Student: A phenylalanine sits between two arginines on a loop of our target, the putative conjugative transfer protein TraD from Protochlamydia.

The target sequence is: MDKFEEKKKRIDERIEKNLLKKKLLLAKEKKRRAIKFSDIGRIAFKANIDFLDEDILLGAFLEIAMNSNESNFSKWKTLASEFSSSKSSNQIYSINFLEEPESSIKQKLKENKFSWNRFRKEYYGKGDKIGIEKMLQGCKFTLEEICQ

The starting minibinder, of 71 residues, is: GLAEELERMYREMLRRLGPNPSREELLIAIAYMRHQFRKAAARAPSPEAAEEIRRLQEEYVQEAYERLRAQ

How do they meet?

Tutor: Every structure and binding effect here is computed, not measured. Binder helix 1 lies against that phenylalanine, Phe119, and its neighbours Arg118 and Arg120. Helix 2 crosses the target's strands, reaching Glu122, Tyr124 and Ile146. Each mutant is compared with its parent, the best design so far.

Student: Met13 in binder helix 1 grazes target Tyr124, and Leu27 in helix 2 has no steady partner. How do you rate M13I with L27Q?

Tutor: Beneficial, by prediction, so this becomes the parent. Ile13 still grazes Tyr124, while Gln27 hydrogen-bonds to target Asn48, as leucine's side chain cannot. Either replacement could be responsible.

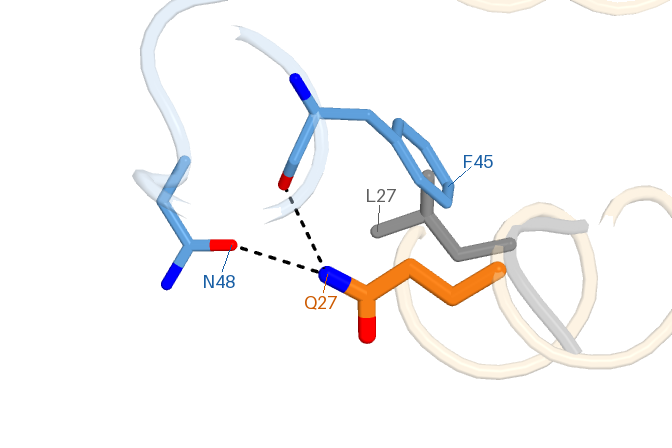
L27Q beside target Phe45 and Asn48, with the old side chain gray, the new one orange and target residues blue. Each close-up shows one of several predicted models, with close polar atoms joined by dashes; only those that persist from model to model count as bonds in the text.

Student: I13V shortens that isoleucine, and E51Y replaces a helix 3 glutamate outside the interface. Is binding increased, decreased or unchanged?

Tutor: Predicted binding decreases. Val13 rests against target Tyr124 and Tyr51 finds no partner. Binder Lys39 nears target Arg120, possibly causing repulsion, but neither replacement can be singled out.

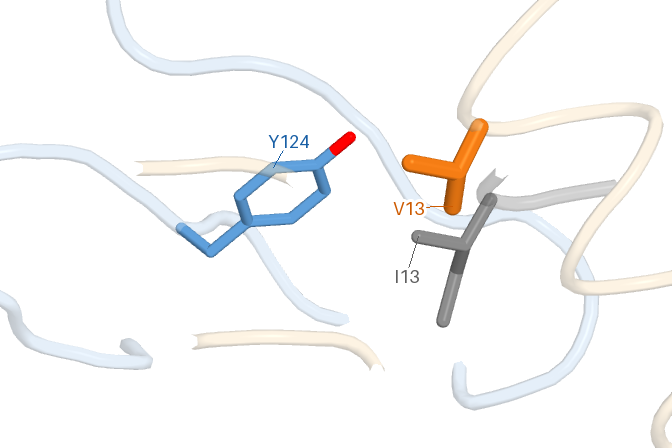
I13V beside target Tyr124.

Student: Binder Tyr65, in helix 3, leans on target Asp50. Keep or toss Y65R?

Tutor: Either; expected binding is about the same, so the parent stays. Arg65 loses the contact, suggesting it matters little.

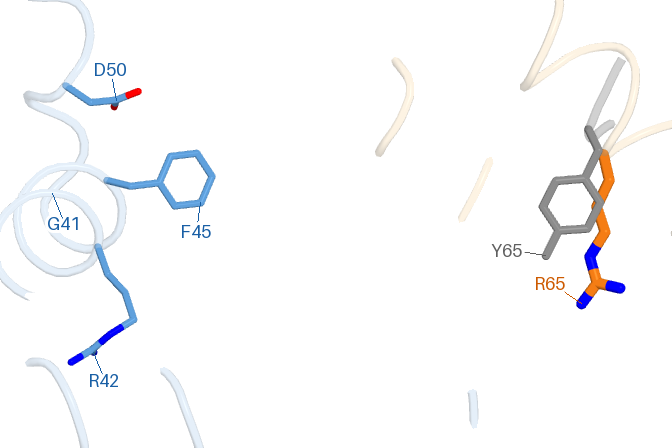
Y65R with target Gly41, Arg42, Phe45 and Asp50.

Student: Gly18 sits in a binder loop, off the interface. Is the G18I mutant a weaker or stronger partner?

Tutor: Weaker, as modelled. Ile18 also lacks a partner, so contacts don't explain it. Perhaps the loop needs glycine's flexibility.

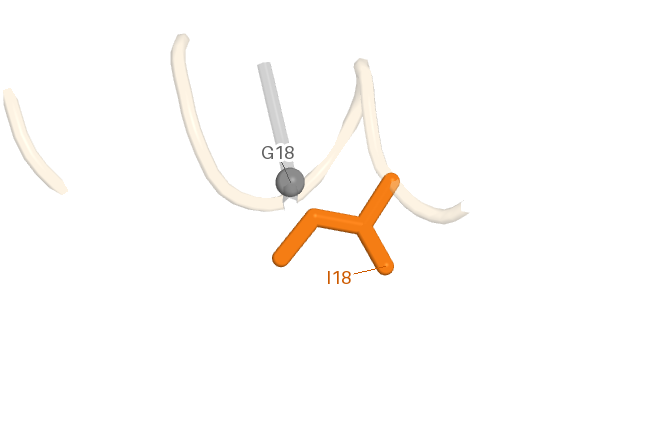
G18I, with no target residue near enough to draw.

Student: Binder Glu12 forms a salt bridge with target Arg118 and touches Phe119, while binder Leu26 has no lasting contact. Does E12D with L26Y outperform the parent?

Tutor: No, it is predicted to be on par, and neither is retained. Asp12 preserves both contacts, so a shorter acid seems adequate. Tyr26 stays unengaged, and binder Arg15 approaches the similarly charged Arg118.

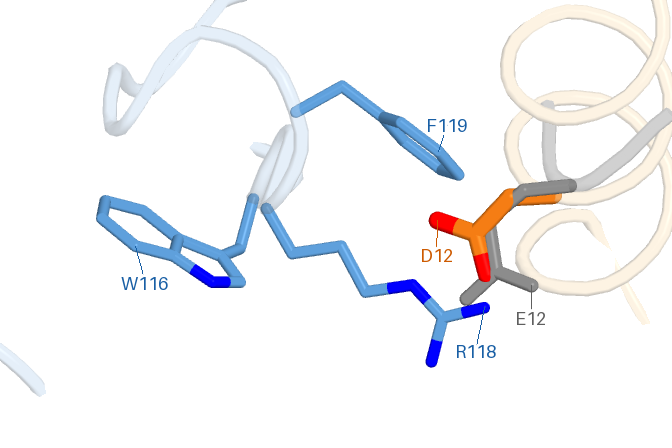
E12D with target Trp116, Arg118 and Phe119.

Student: How do you rate E58Q, at a binder helix 3 position without a steady partner?

Tutor: Neutral, by prediction, so the parent stands. The pose shifts and Gln58 meets target Phe51. Binder Glu5, Glu12 and Arg23 gain contacts with target Arg120, Arg118 and the Glu82 backbone, respectively. More contacts need not mean a better design.

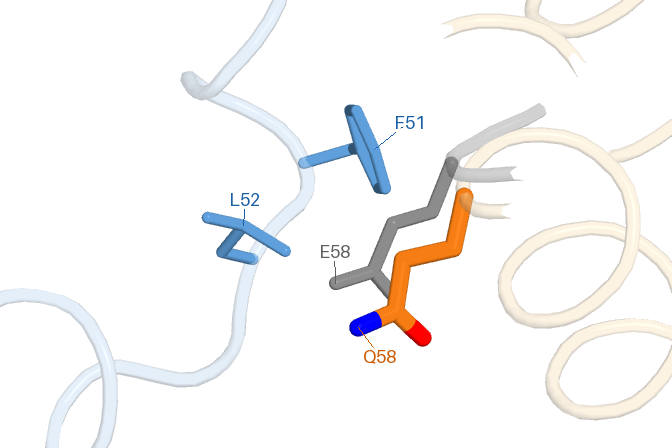
E58Q near target Phe51 and Leu52.

Student: Binder Arg34, in helix 2, contacts target Asn48 and Asp50 in the starting design but nothing steadily in this parent. How do you classify R34D?

Tutor: Computed binding is greatly decreased. Asp34 gains a salt bridge to target Arg42, yet binder Lys39 nears target Arg120. The charge reversal may unsettle the helix's placement, though the contacts hardly explain so large a loss.

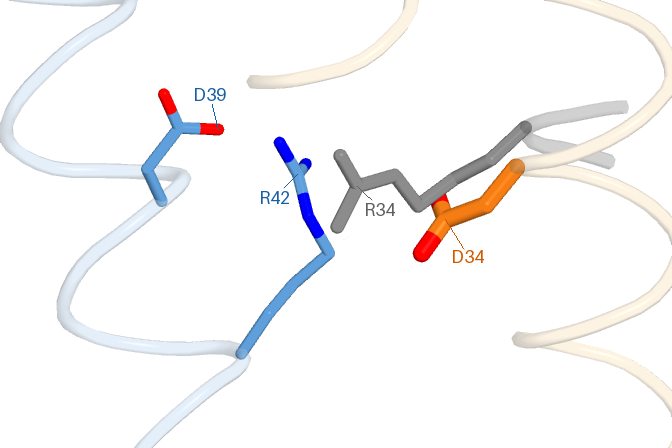
R34D with target Asp39 and Arg42.

Student: Binder Met9 nestles against target Asn117, Phe119 and Arg120, and binder Gln27 bonds to Asn48. Keep or toss M9A with Q27R?

Tutor: Toss; predicted binding is far worse. Ala9 touches Arg120 and makes a backbone hydrogen bond to Asn117, but loses Phe119. Arg27 touches Asn48 without bonding, binder Tyr32 loses its bond to Asn117, and binder Arg15 and Lys39 approach the loop's arginines. Lost methionine packing is one plausible cause among several.

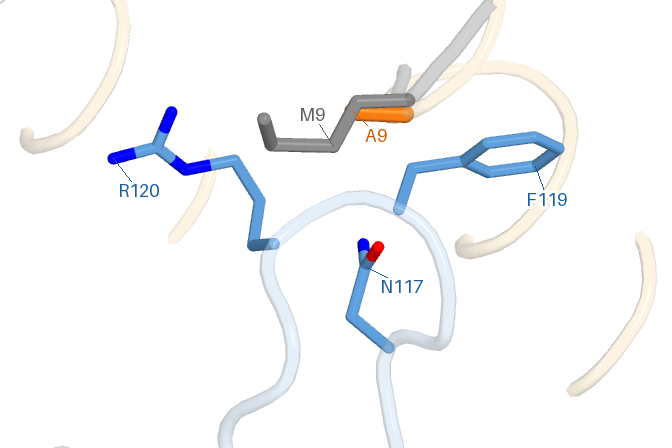
M9A with target Asn117, Phe119 and Arg120.

Student: A40D changes an unengaged alanine in binder helix 2, and Y65R again removes the tyrosine on target Asp50. Weaker or stronger together?

Tutor: Stronger, as modelled, and both enter the parent. Asp40 forms a salt bridge with target Arg120, while Arg65 has no steady partner. Since Y65R alone is neutral, the new charge pair probably supplies the gain.

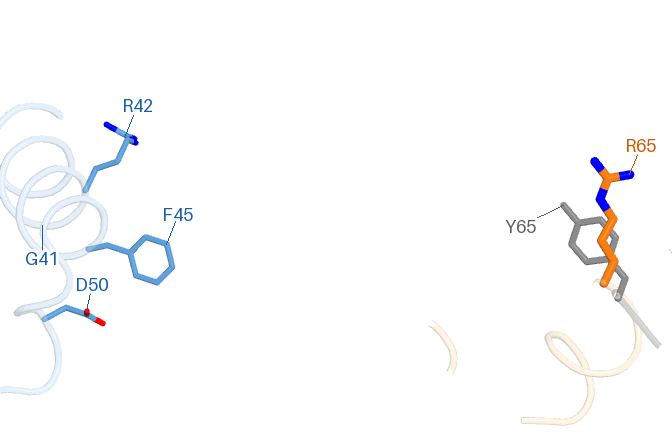
Y65R in this double mutant, near target Gly41, Arg42, Phe45 and Asp50.

Student: Binder Glu5 brushes target Phe119, and binder Glu24 forms a salt bridge with target Lys126. Does E5P with E24L outperform the new parent?

Tutor: No, it is expected to underperform. Pro5 loses its contact and Leu24 only skims Lys126. The missing charge pair could be responsible, as could proline disturbing helix 1.

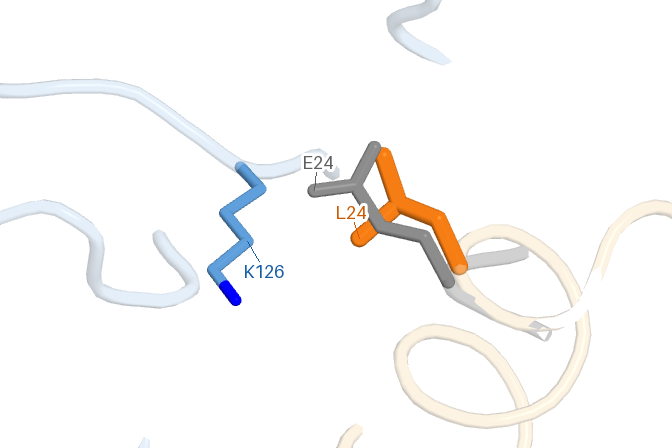
E24L beside target Lys126.

Student: I13M restores the binder's original methionine where isoleucine grazes target Tyr124. Your rating?

Tutor: Harmful, by prediction, so Ile13 stays. Met13 lightly touches target Asn117 and Tyr124, which explains little. The more rigid isoleucine may simply fit better.

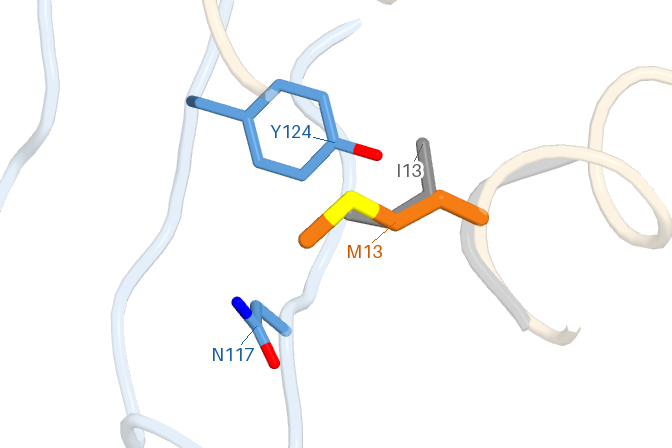
I13M with target Asn117 and Tyr124.

Student: Binder Gln36 hydrogen-bonds to target Arg120 and Glu122. How do you classify Q36M together with I13Y, again beside Tyr124?

Tutor: Computed binding is sharply decreased. Tyr13 bonds to target Asn117 and lies against Tyr124, but Met36 merely rests on Arg120. The binder also loses its salt bridge to Arg118 and its packing against Lys126. Methionine cannot replace glutamine's hydrogen bonds, and the bulky tyrosine may displace neighbours; either could contribute.

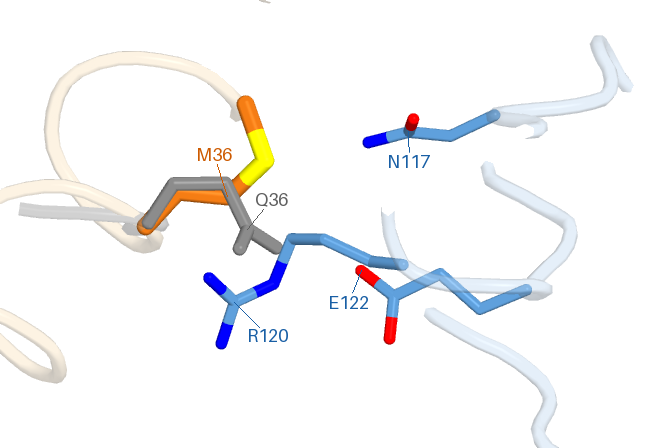
Q36M with target Asn117, Arg120 and Glu122.

Student: Binder Gln57, in helix 3, makes no lasting target contact. Keep or toss Q57Y?

Tutor: Keep; predicted binding improves, making this the parent. Tyr57 has no partner either, but binder Arg16 now lies against target Trp116, and binder Arg34 bonds to the backbone of target Cys147. The effect is presumably indirect.

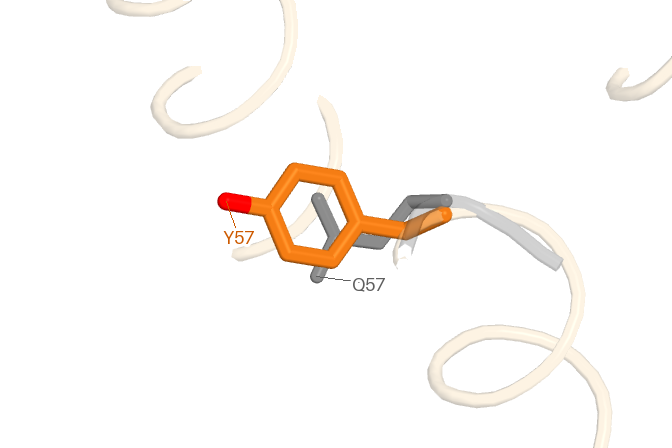
Q57Y, with no target residue within drawing range.

Student: Binder Tyr32 hydrogen-bonds to target Asn117 and Glu122 and presses on Tyr124 and Ile146. Is the Y32W mutant weaker or stronger?

Tutor: Weaker, as modelled. Trp32 keeps the packing and adds target Arg120, but loses both hydrogen bonds. Even a new salt bridge from binder Lys39 to Glu122 doesn't compensate, suggesting that tyrosine's hydroxyl matters more than ring size.

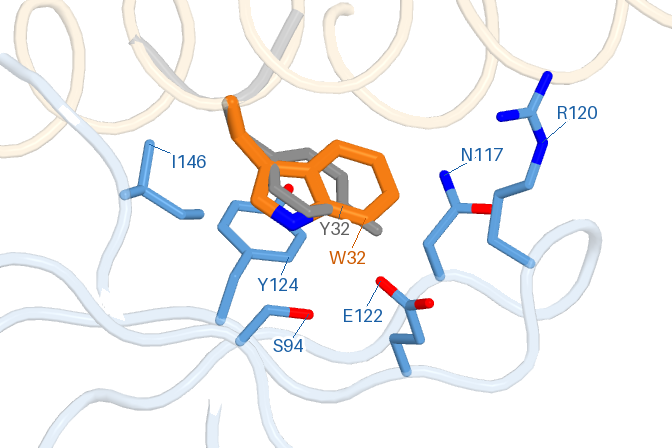
Y32W among target Asn117, Arg120, Glu122, Tyr124 and Ile146.

Student: Binder Ile28 sits against target Ile92, Tyr124 and Lys126. Does I28E, with E5P again beside target Phe119, outperform the parent?

Tutor: No, it is predicted to underperform. Pro5 brushes Phe119. Glu28 touches target Ile92 and Gly125 but loses Tyr124 and Lys126, and binder His35 loses its bond to target Glu144. A charge probably suits this largely nonpolar patch poorly, though proline may share the blame.

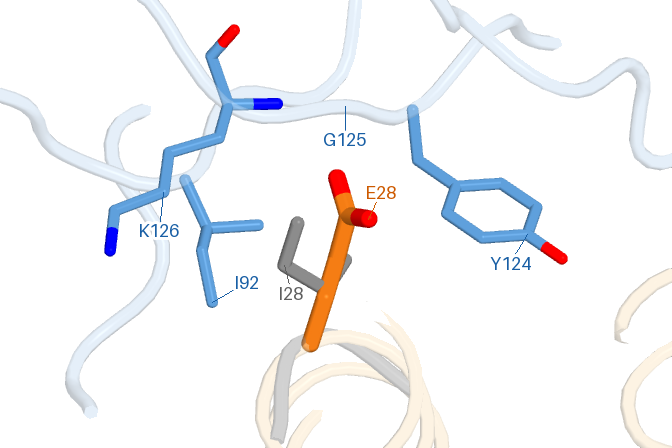
I28E with target Ile92, Tyr124, Gly125 and Lys126.

Student: Binder Ala31 skims target Ile92, Ile146 and Cys147, while Leu68 in helix 3 is unengaged. How do you rate A31S with L68R?

Tutor: Neutral, by prediction, so the parent stays. Ser31 also skims target Gln148, and Arg68 finds no partner. Binder Gln27 bonds to Gln148 and binder Arg65 pairs with target Asp50, while His35 loses packing against target Glu144. These changes may offset one another.

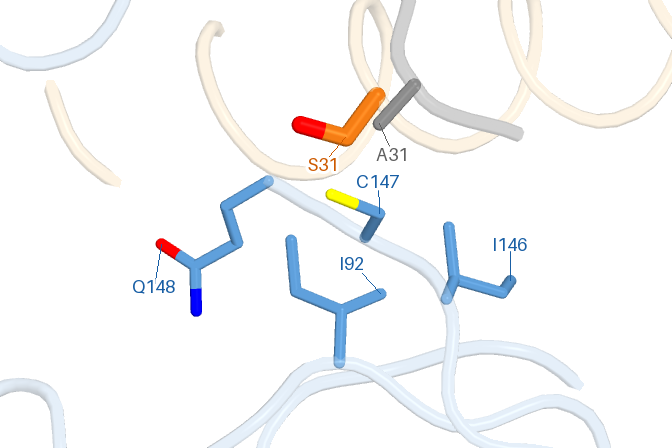
A31S with target Ile92, Ile146, Cys147 and Gln148.

Student: Which design is best overall?

Tutor: The one carrying M13I, L27Q, A40D, Q57Y and Y65R. It is predicted to bind far better than the start, with a confidently modelled interface.

Its sequence is: GLAEELERMYREILRRLGPNPSREELQIAIAYMRHQFRKDAARAPSPEAAEEIRRLYEEYVQEARERLRAQ

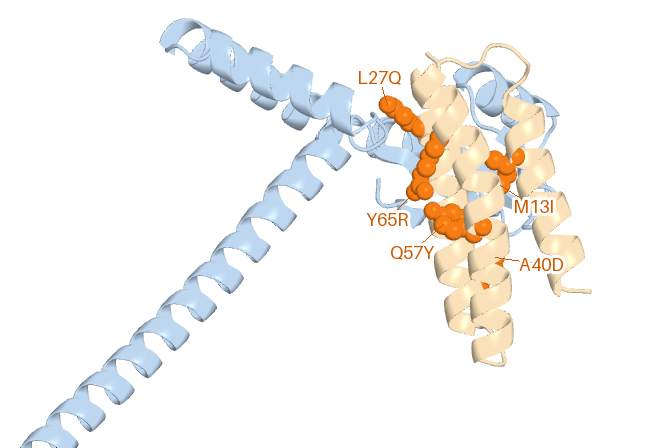
The final complex, with the target pale blue, the binder pale orange and side chains that differ from the start as orange spheres.

Student: What does this target want from a binder?

Tutor: The predictions favor nonpolar packing surrounded by matched polar groups. For packing, binder Met9 and Arg8 cover target Phe119, and binder Ile28 covers Ile92 and Tyr124. For hydrogen bonds, binder Tyr32 and Gln36 serve target Asn117, Arg120 and Glu122, while binder Arg16 and Arg34 reach the target's backbone. Acids at binder positions 12, 24 and 40 meet target Arg118, Lys126 and Arg120, respectively, and binder His35 and Lys39 meet target Glu144.

The predictions also favor binder Ile13, Gly18 and Tyr57, despite little or no direct contact. They disfavor an acid at 34 and tryptophan at 32. Less certainly, because these replacements come in pairs, they argue against shrinking Met9, charging Ile28, making 24 or 36 nonpolar, or placing proline at 5.